User: What surface does this minibinder cover on its target, a ComF family protein from Weissella viridescens?

Target: MELIENPTCDLCQQPLSDLEVLRGLFILKPCIICRTCKKRFERITGLKCRQCGRDVAEVDDNQCLDCRVWMKRTNGQIKHVSLYHYNEIMQHYFKYYKFQGGYHLSQLFCSEIQRTIRKMNVEVVVPIPLSDVKYSARGFNQVEAWLGTDYQQLLKRVHQTDSQSKRTKWERINSSNPFSVSTHQPYPKECRICLVDDIYTTGTTIRQAYEVIRQAGYRNICSLSLVHA

Starting binder, 90 residues: SKEERELRVQTVFMIFTAAGLPKPEGGYAAVTLEEAERVVDEHVPGERLAEQLLELLRLLDAGDMEEFRIFLRQVFYENQRENAKRYYGN

Predicted starting complex, target first:
Amino acid sequence: MELIENPTCDLCQQPLSDLEVLRGLFILKPCIICRTCKKRFERITGLKCRQCGRDVAEVDDNQCLDCRVWMKRTNGQIKHVSLYHYNEIMQHYFKYYKFQGGYHLSQLFCSEIQRTIRKMNVEVVVPIPLSDVKYSARGFNQVEAWLGTDYQQLLKRVHQTDSQSKRTKWERINSSNPFSVSTHQPYPKECRICLVDDIYTTGTTIRQAYEVIRQAGYRNICSLSLVHA
Amino acid sequence: SKEERELRVQTVFMIFTAAGLPKPEGGYAAVTLEEAERVVDEHVPGERLAEQLLELLRLLDAGDMEEFRIFLRQVFYENQRENAKRYYGN
């Protein structure tokens, strides 16, 4: 006798309830998670740091301690939004999403990320580029997968095979910085740019990206990540 | 049972949503199978998902939960294959 296999949650692998399967008929995306997993994602709510978007319990000028330290070491503020806490279920999501064959899991957050970007009123959306090594291992850029087709590859990673003589002048000035700006820049310098990354941890990656975009002359920069660790 | 009532309410809601209709007076729970059949015939005749939802409602009203679960999963996997084709070009 042949039995129909129960569909399972794409995150926890537990069987979906009848109601979850029924509601899934309206989902036009290839990714379905159960209600239990959905409830475990924790949004950042309440007061937020005006620079990195981390949740803050008490607000003295709306700035967390980490960003006050950054202000002493760098020339510029950032204007960064994060949507979720980096809790256990989110760590589990990224483990599967960043794994080879995890591309379909982009559908869990793509609509929310795109909606948030639209609310930020920006003109150019720029994903943080994945290194060649990570791209080869994973097969896709996890940020680009969330963005669909509406982004620009204004940022590039400095390739390990590039000679110093092939770099632009400002790339040499930022030689410790892993990013460079594309030579194809059809945007006015006053355009509103949104940098997008997956996870904000220390702020190093996002601030390195801000630096090279600023050095290229762009003034109106904000940024977004799905999570803040 | 409470779970079967929830499934029935959800199924009727999805029929009305597919038909582009607002919530009926008296709520979704009061909708008879005959009313749901009229809604599909009048607003979304021949639409695959609407016909599948109607069959699910018939199975619920007949109390045939084994067949309901089997058909529901068949429809679900068919829908997942179509979604994969849209996103991956299969």
């Amino acid at each position: 006798m042949e039995l129909i296999e129960n569909p399972t949650c794409d995150l926890c692998q537990q069987p979906l309830s009848d109601l979850e399967v029924l509601r899934g008929l309206f989902i036009l995306k290839p990714c379905i998670i159960c209600r239990t997993c959905k409830k475990r994602f924790e949004r950042i709510t309440g007061l937020k740091c005006r620079q990195c978007g981390r949740d803050v319990a008490e607000v003295d000028d709306n700035q967390c301690l980490d960003c006050r330290v950054w202000m002493k070491r760098t020339n510029g503020q950032i204007k960064h939004v994060s949507l979720y806490h980096y809790n256990e279920i989110m760590q589990h999501y990224f483990k599967y999403y960043k794994f080879q064959g995890g591309y379909h899991l982009s559908q869990l957050f793509c609509s929310e990320i795109q909606r948030t970007i639209r609310k930020m009123n920006v003109e150019v959306v720029v994903p943080i580029p994945l290194s060649d090594v990570k791209y080869s291992a994973r097969g896709f850029n996890q940020v680009e997968a969330w963005l669909g087709t509406d982004y620009q590859q204004l940022l590039k990673r400095v390739h390990q095979t590039d000679s110093q003589s092939k770099r632009t002048k400002w790339e040499r000035i930022n030689s410790s910085n892993p990013f460079s700006v594309s030579t194809h820049q059809p945007y006015p310098k006053e355009c509103r740019i949104c940098l997008v990354d997956d996870i904000y941890t220390t702020g190093t990656t996002i601030r390195q990206a801000y630096e090279v975009i600023r050095q290229a002359g762009y003034r109106n920069i904000c940024s977004l990540s799905l999570v803040h660790a | 049972s409470k779970e079967e009532r929830e499934l029935r309410v959800q199924t009727v809601f999805m029929i009305f949503t597919a038909a582009g209709l607002p919530k009926p007076e008296g709520g979704y729970a009061a909708v008879t199978l005959e009313e749901a059949e009229r809604v599909v015939d009048e607003h979304v005749p021949g639409e695959r998902l609407a016909e599948q939802l109607l069959e699910l409602l018939r199975l619920l009203d007949a109390g045939d939960m084994e067949e309901f679960r089997i058909f529901l999963r068949q429809v679900f996997y068919e829908n997942q294959r179509e979604n994969a084709k849209r996103y991956y070009g299969n």

Advisor: It covers a largely hydrophobic target helix, from Asp18 to Phe26, with loops on either side, Ile4 to Pro7 and Ile27 to Ile32, and a helical patch from Tyr103 to Gln107. The binder's fourth helix spans this surface, while its first and third close around the target's Leu22, Leu25 and Phe26. All structures and outcomes here are computed, with a model judging predicted interfaces, and none is measured. Each mutant is compared with the baseline, the best design so far.

User: How does Q10E+Q80M do?

Advisor: It ranks higher and becomes the baseline. In the binder's first helix, Glu10 still lies against the target's Leu19, Leu22 and Arg23, but turns a hydrogen bond with Arg23 into a salt bridge. In the fourth, Met80 trades a hydrogen bond to the target's Pro30 backbone for packing against Pro30 and Cys31. Charge pairing and nonpolar contact could both help, and their effects cannot be separated.

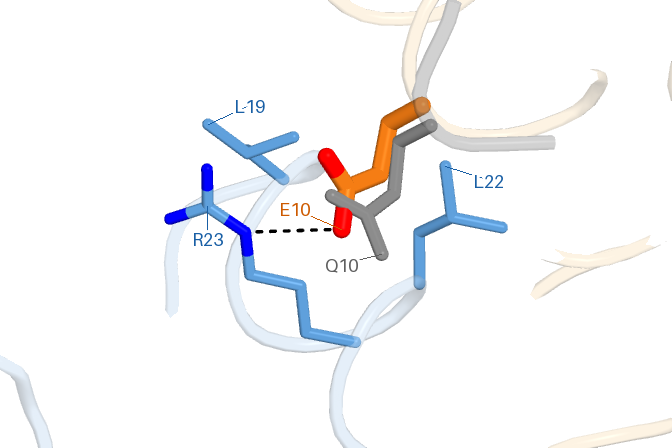
Q10E beside target Leu19, Leu22 and Arg23, with the old side chain gray, the new one orange and target residues blue. In every panel, a dashed line is a polar contact in that particular model; a bond that most other predictions lack is treated as absent in the text.

User: What about Y87V?

Advisor: This mutant also ranks higher and is carried forward. Near the end of the fourth helix, the tyrosine touches the target's Pro30, Tyr103 and Gln107 and hydrogen-bonds to Ser106. Valine keeps only Pro30 and Gln107. The hydrogen bond appears dispensable, though the contacts do not explain the gain.

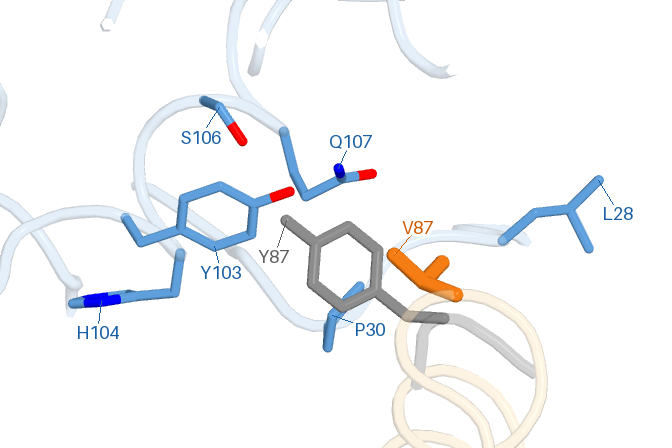
Y87V with target Pro30, Tyr103, Ser106 and Gln107.

User: And M14G+Y88H?

Advisor: The pair ranks far lower. Binder Met14 reaches from the first helix across the target's Leu22, Arg23 and Phe26, whereas glycine only grazes Phe26. At binder position 88, histidine keeps target Tyr103 but loses Pro30 and His104. Both mutations remove packing, and glycine may also loosen its helix.

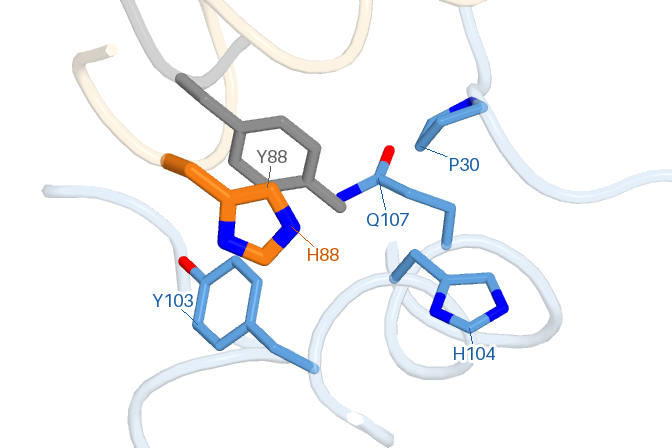
Y88H near target Pro30, Tyr103 and His104.

User: What happens with L53M+V87I?

Advisor: It ranks well below the baseline. Binder position 53, in the third helix, only brushes the target's Leu22 and Leu25 with either side chain, and Ile87 meets target Pro30 and Gln107 just as valine does. Some packing disappears elsewhere, including binder Leu49 against target Leu25, but the mutated positions offer no clear explanation.

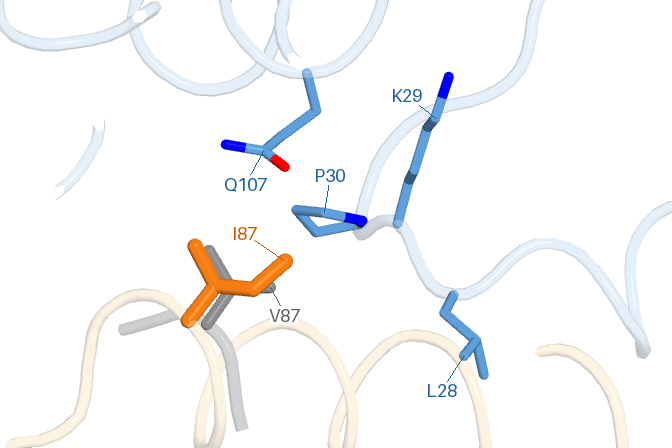
V87I beside target Pro30 and Gln107.

User: How does T11I fare?

Advisor: Much lower in rank. The binder's Thr11, in the first helix, makes only glancing contact with target Leu22, and with isoleucine the binder cannot be placed reliably. There may be too little room for the larger side chain, though no dependable contacts confirm that.

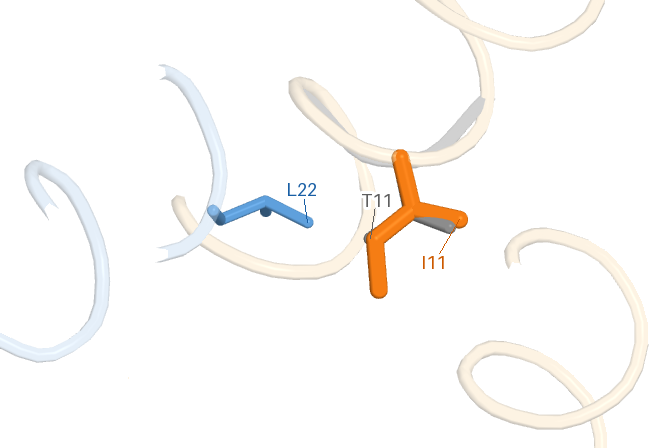
T11I laid onto the baseline's pose, next to target Leu22.

User: What does L72G+R86K do?

Advisor: It drops the design far down the ranking. Binder Leu72, in the fourth helix, nestles among the target's Asp18, Val21, Leu22 and Leu25, and glycine leaves that patch mostly uncovered. Binder Arg86 rests on target Leu28 and hydrogen-bonds to its backbone, while lysine makes no lasting contact. Losing the central leucine is a plausible cause, but it is not tested alone.

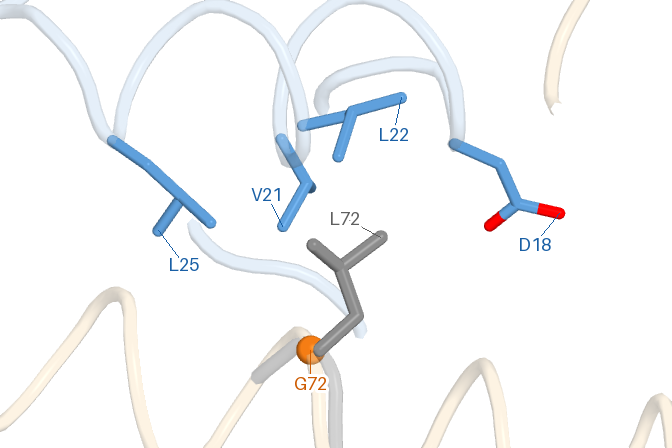
L72G facing target Asp18, Val21, Leu22 and Leu25.

User: And A18I+F76Y?

Advisor: This one ranks far lower too. Ile18 gives the binder's first helix a new contact with target Phe26. In the fourth helix, Phe76 sits among the target's Pro7, Val21, Gly24 and Ile32, and tyrosine exchanges Ile32 for Leu25. A hydroxyl may suit this nonpolar pocket poorly, or the added bulk at binder position 18 may disturb the fit.

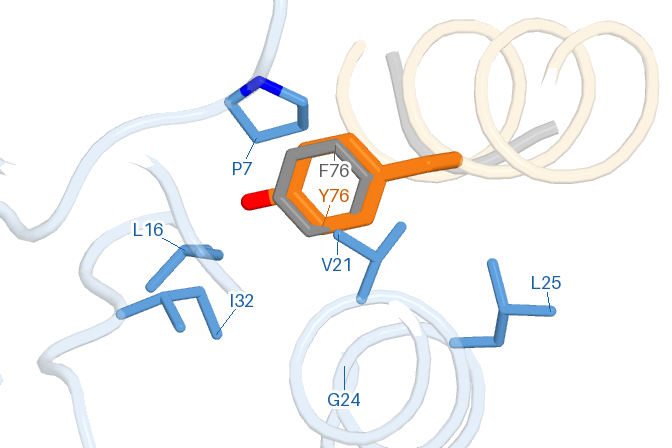
F76Y among target Pro7, Val21, Gly24, Leu25 and Ile32.

User: What about N79Q?

Advisor: That single mutation ranks much lower. From the fourth helix, the binder's Asn79 hydrogen-bonds to the backbone of target Leu25 and Ile27. Glutamine offers the same amide on a longer arm, yet yields no trustworthy complex. This suggests that those backbone bonds depend on asparagine's exact reach.

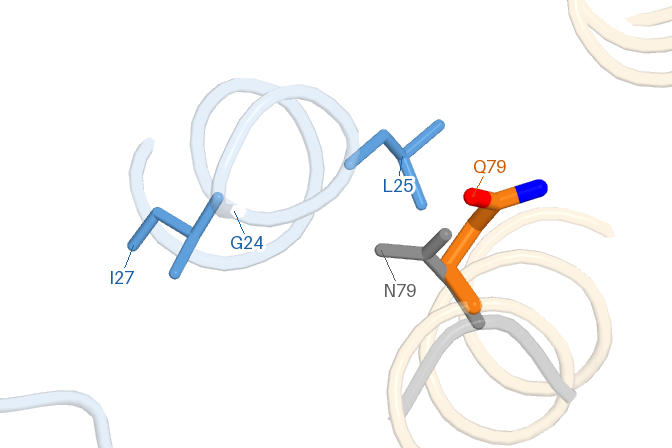
N79Q overlaid on the baseline's pose, with target Gly24, Leu25 and Ile27.

User: How does L56F+R73M compare?

Advisor: It falls far below the baseline, with its placement uncertain. Binder Arg73 lies against the target's Ile4 and Pro7, hydrogen-bonds to Asn6 and forms a salt bridge with Asp18, polar interactions that methionine cannot reproduce. Binder Leu56, in the third helix, only skims target Leu22 and Leu25, and a phenyl ring there might crowd the interface.

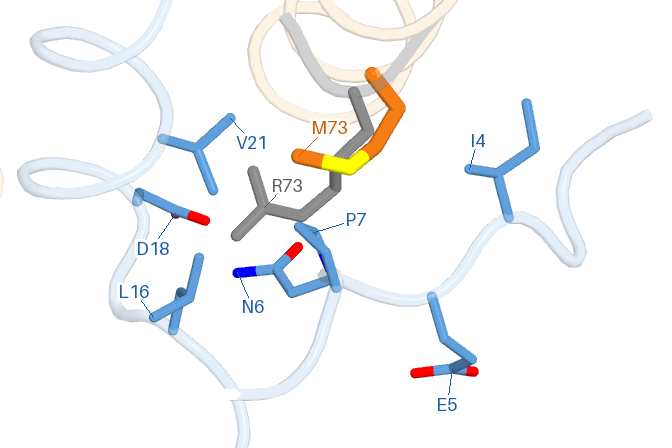
R73M with target Ile4, Asn6, Pro7 and Asp18.

User: And Q74E+N79R?

Advisor: The ranking is much lower. Glu74 loses the contact that the binder's glutamine makes with target Ile4. Binder Arg79 keeps the backbone hydrogen bond to target Leu25 but lacks the one to Ile27. That fits a preference for a short side chain at 79, although the glutamate may share responsibility.

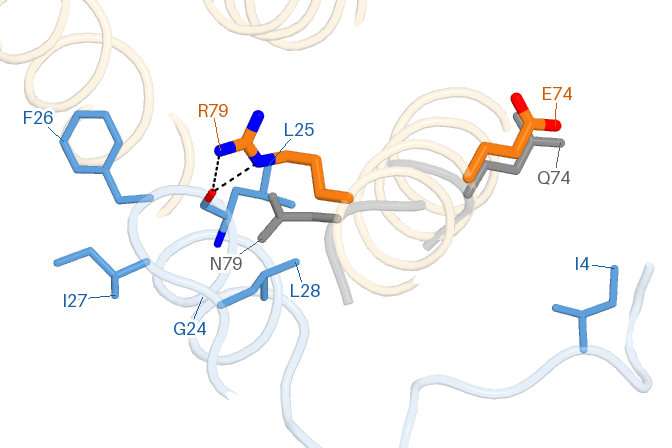
Q74E+N79R with target Ile4, Leu25 and Ile27.

User: What comes of L72P+Q74R?

Advisor: It ranks far lower, and no reliable binding arrangement emerges. The mutations replace the binder's leucine on the central target helix and its glutamine against target Ile4. Proline lacks the backbone hydrogen that a helix needs, so it probably distorts the fourth helix. The arginine's part is unknown.

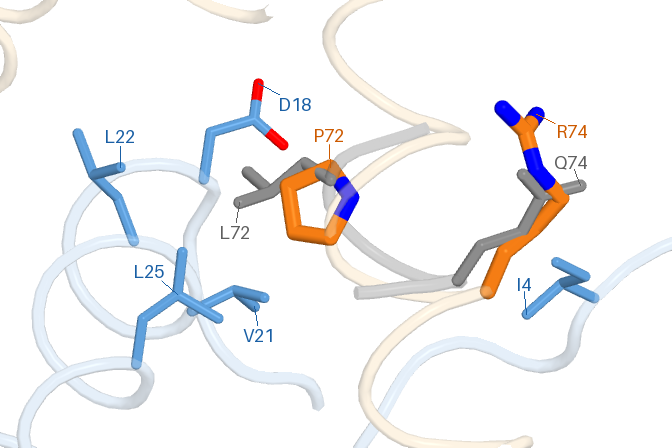
L72P+Q74R laid onto the baseline's pose, near target Ile4, Asp18, Val21, Leu22 and Leu25.

User: How about L7R+F76W?

Advisor: This mutant lands far lower in the ranking. Binder Leu7, in the first helix, rests on target Asp18 and Leu19, while arginine finds no stable partner. Binder Trp76 keeps target Pro7 and Val21 and adds Leu25, but loses Gly24 and Ile32. The whole binder shifts, and its Glu10 stops packing against target Leu22 and Arg23. An oversized ring, the missing leucine or both could drive that movement.

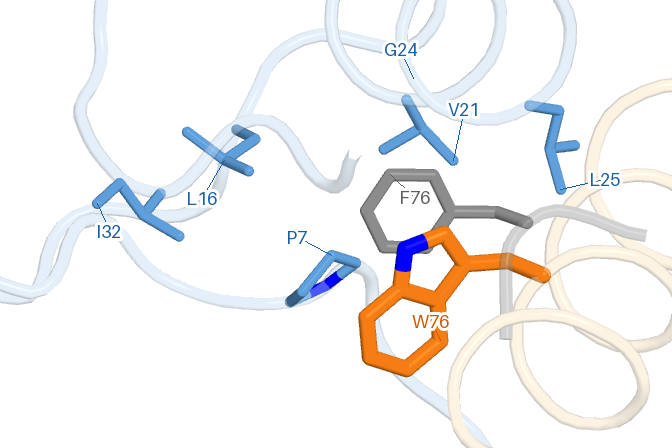
F76W among target Pro7, Val21, Gly24, Leu25 and Ile32.

User: And V75A+V87F?

Advisor: It ranks higher and takes over as the baseline. Binder Phe87 keeps the target's Pro30 and Gln107 and adds Tyr103 and His104, while Ala75, also in the fourth helix, nearly lets go of target Leu25. Broader aromatic packing may outweigh that loss, though neither mutation is isolated. Binder Arg73 also gives up its salt bridge with target Asp18 and bonds to the Ile4 backbone, so that bridge seems optional.

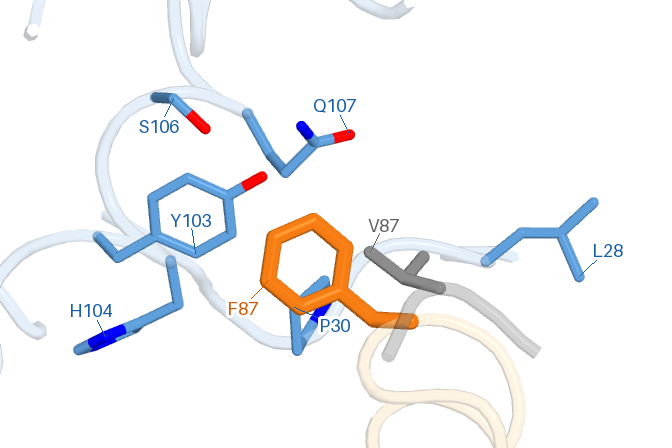
V87F beside target Pro30, Tyr103, His104 and Gln107.

User: What does M80L do?

Advisor: It ranks far beneath the new baseline. The binder's Met80 lies against target Pro30 and Cys31, whereas leucine holds no consistent contact. Hydrophobicity alone is apparently insufficient here, and reaching this loop probably takes methionine's longer, flexible, unbranched chain.

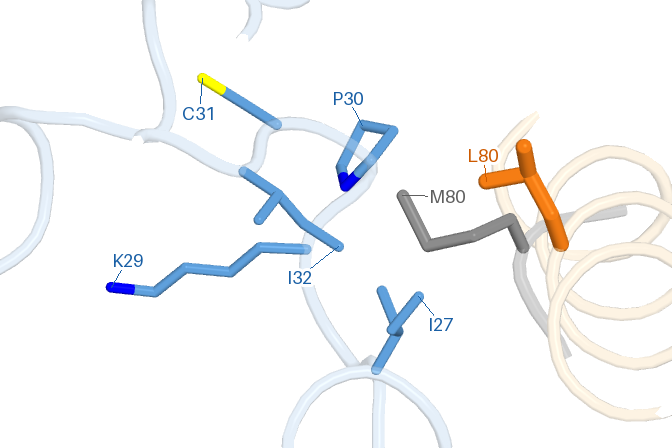
M80L near target Pro30, Cys31 and Ile32.

User: How does R69G+F76V fare?

Advisor: Far lower, without a dependable placement on the target. Glycine removes the side chain with which binder Arg69, in the fourth helix, pairs with target Asp18. Valine at binder position 76 is probably too small to span the pocket between target Pro7 and Ile32. Either loss could account for the fall.

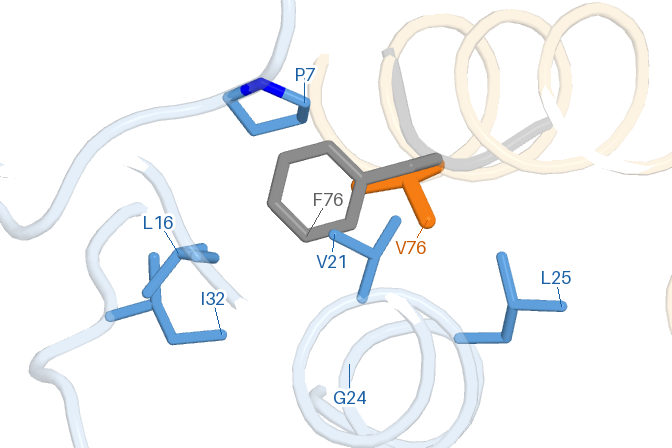
F76V overlaid on the baseline's pose, with target Pro7, Val21, Gly24 and Ile32.

User: What about M14I+N83W?

Advisor: Together they rank much lower. Binder Asn83, in the fourth helix, hydrogen-bonds to the backbone of target Ile27 and Lys29 and fits along Leu28 to Pro30. Tryptophan retains only the Leu28 contact. Binder Ile14 keeps target Leu22 and Phe26 but loses Arg23. The loop's exposed backbone likely favors a small amide over a bulky ring, though both mutations may contribute.

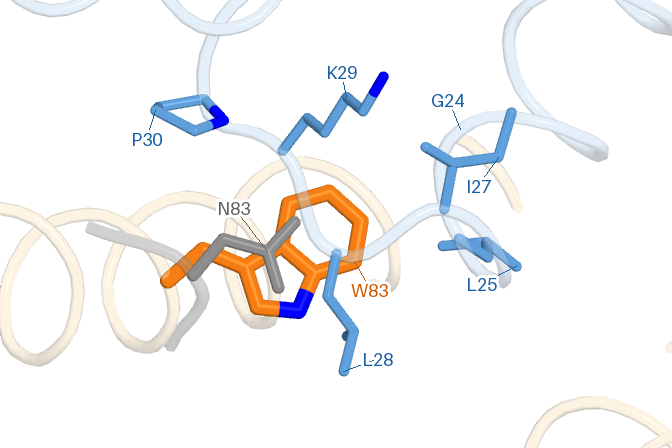
N83W along target Ile27, Leu28, Lys29 and Pro30.

User: And L49F+N79E?

Advisor: The mutant ranks far lower, and its complex is too uncertain to read. In the baseline, Leu49 in the binder's third helix touches target Leu25 and Phe26, and binder Asn79 bonds to the Leu25 backbone. Charged glutamate cannot donate a hydrogen bond to a backbone carbonyl, and phenylalanine may be too bulky, so either could interfere.

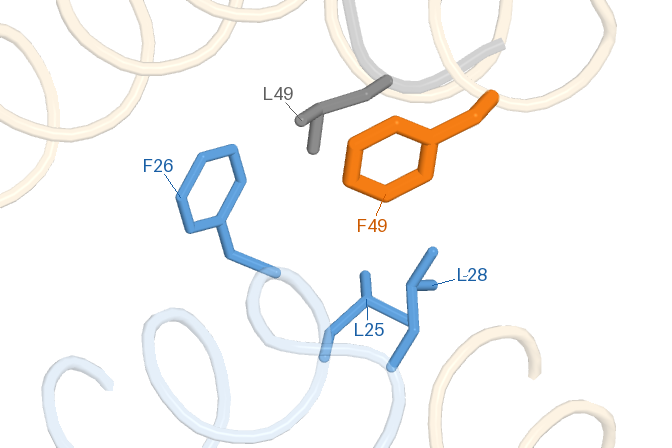
L49F beside target Leu25, Phe26 and Leu28.

User: How does E82K+Y88F compare?

Advisor: It ranks lower, so the baseline stands. Binder position 82, in the fourth helix, has no persistent target contact with either charge. Binder Tyr88 now only brushes target Tyr103 and His104, and phenylalanine settles against His104. These contacts leave the decline unexplained.

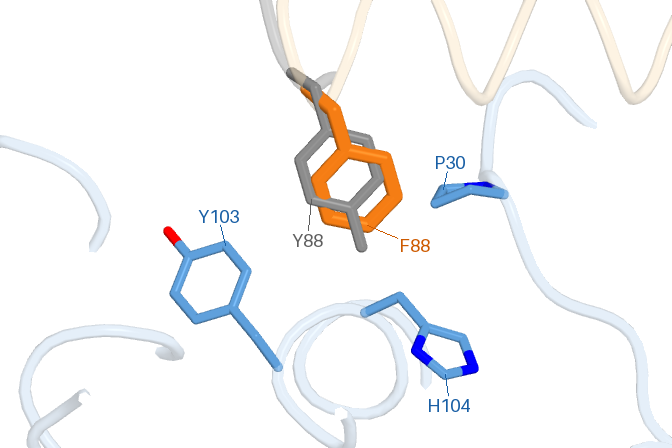
Y88F near target Pro30, Tyr103 and His104.

User: Which design comes out best overall?

Advisor: The one carrying Q10E+V75A+Q80M+Y87F. It ranks far higher than the start, and its interface is predicted with confidence.

Its sequence: SKEERELRVETVFMIFTAAGLPKPEGGYAAVTLEEAERVVDEHVPGERLAEQLLELLRLLDAGDMEEFRIFLRQAFYENMRENAKRFYGN

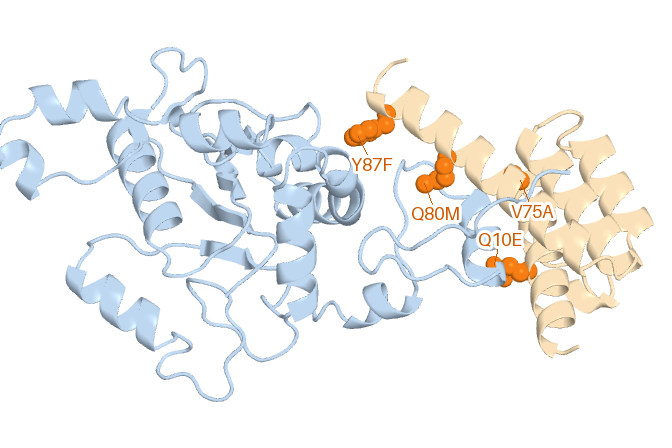
The final complex, with the target pale blue, the binder pale orange and side chains that differ from the start as orange spheres.

User: What does this target want from a binder?

Advisor: The predictions favor a closely fitted hydrophobic center, with binder Met14, Leu49 and Leu72 around the target's Leu22, Leu25 and Phe26, and binder Phe76 between target Pro7, Val21 and Ile32. Beside that center they favor complementary charges: binder Glu10 for target Arg23, and binder Arg69 for target Asp18. The binder's Arg73 and Tyr77 hold the backbone of the target's N-terminal loop.

Farther along the fourth helix, they favor short amides at 79 and 83 for backbone hydrogen bonds, methionine at 80 to reach target Pro30 and Cys31, and phenylalanine at 87, accompanied by alanine at 75, to cover target Tyr103 and His104.

The clearest things to avoid are T11I, N79Q and M80L, each of which alone sharply weakens predicted binding. Paired mutations also argue, less directly, against glycine or proline at the central helical contacts, resizing Phe76 and putting a bulky ring at 83. Side-chain length and shape appear to matter here as much as chemical class.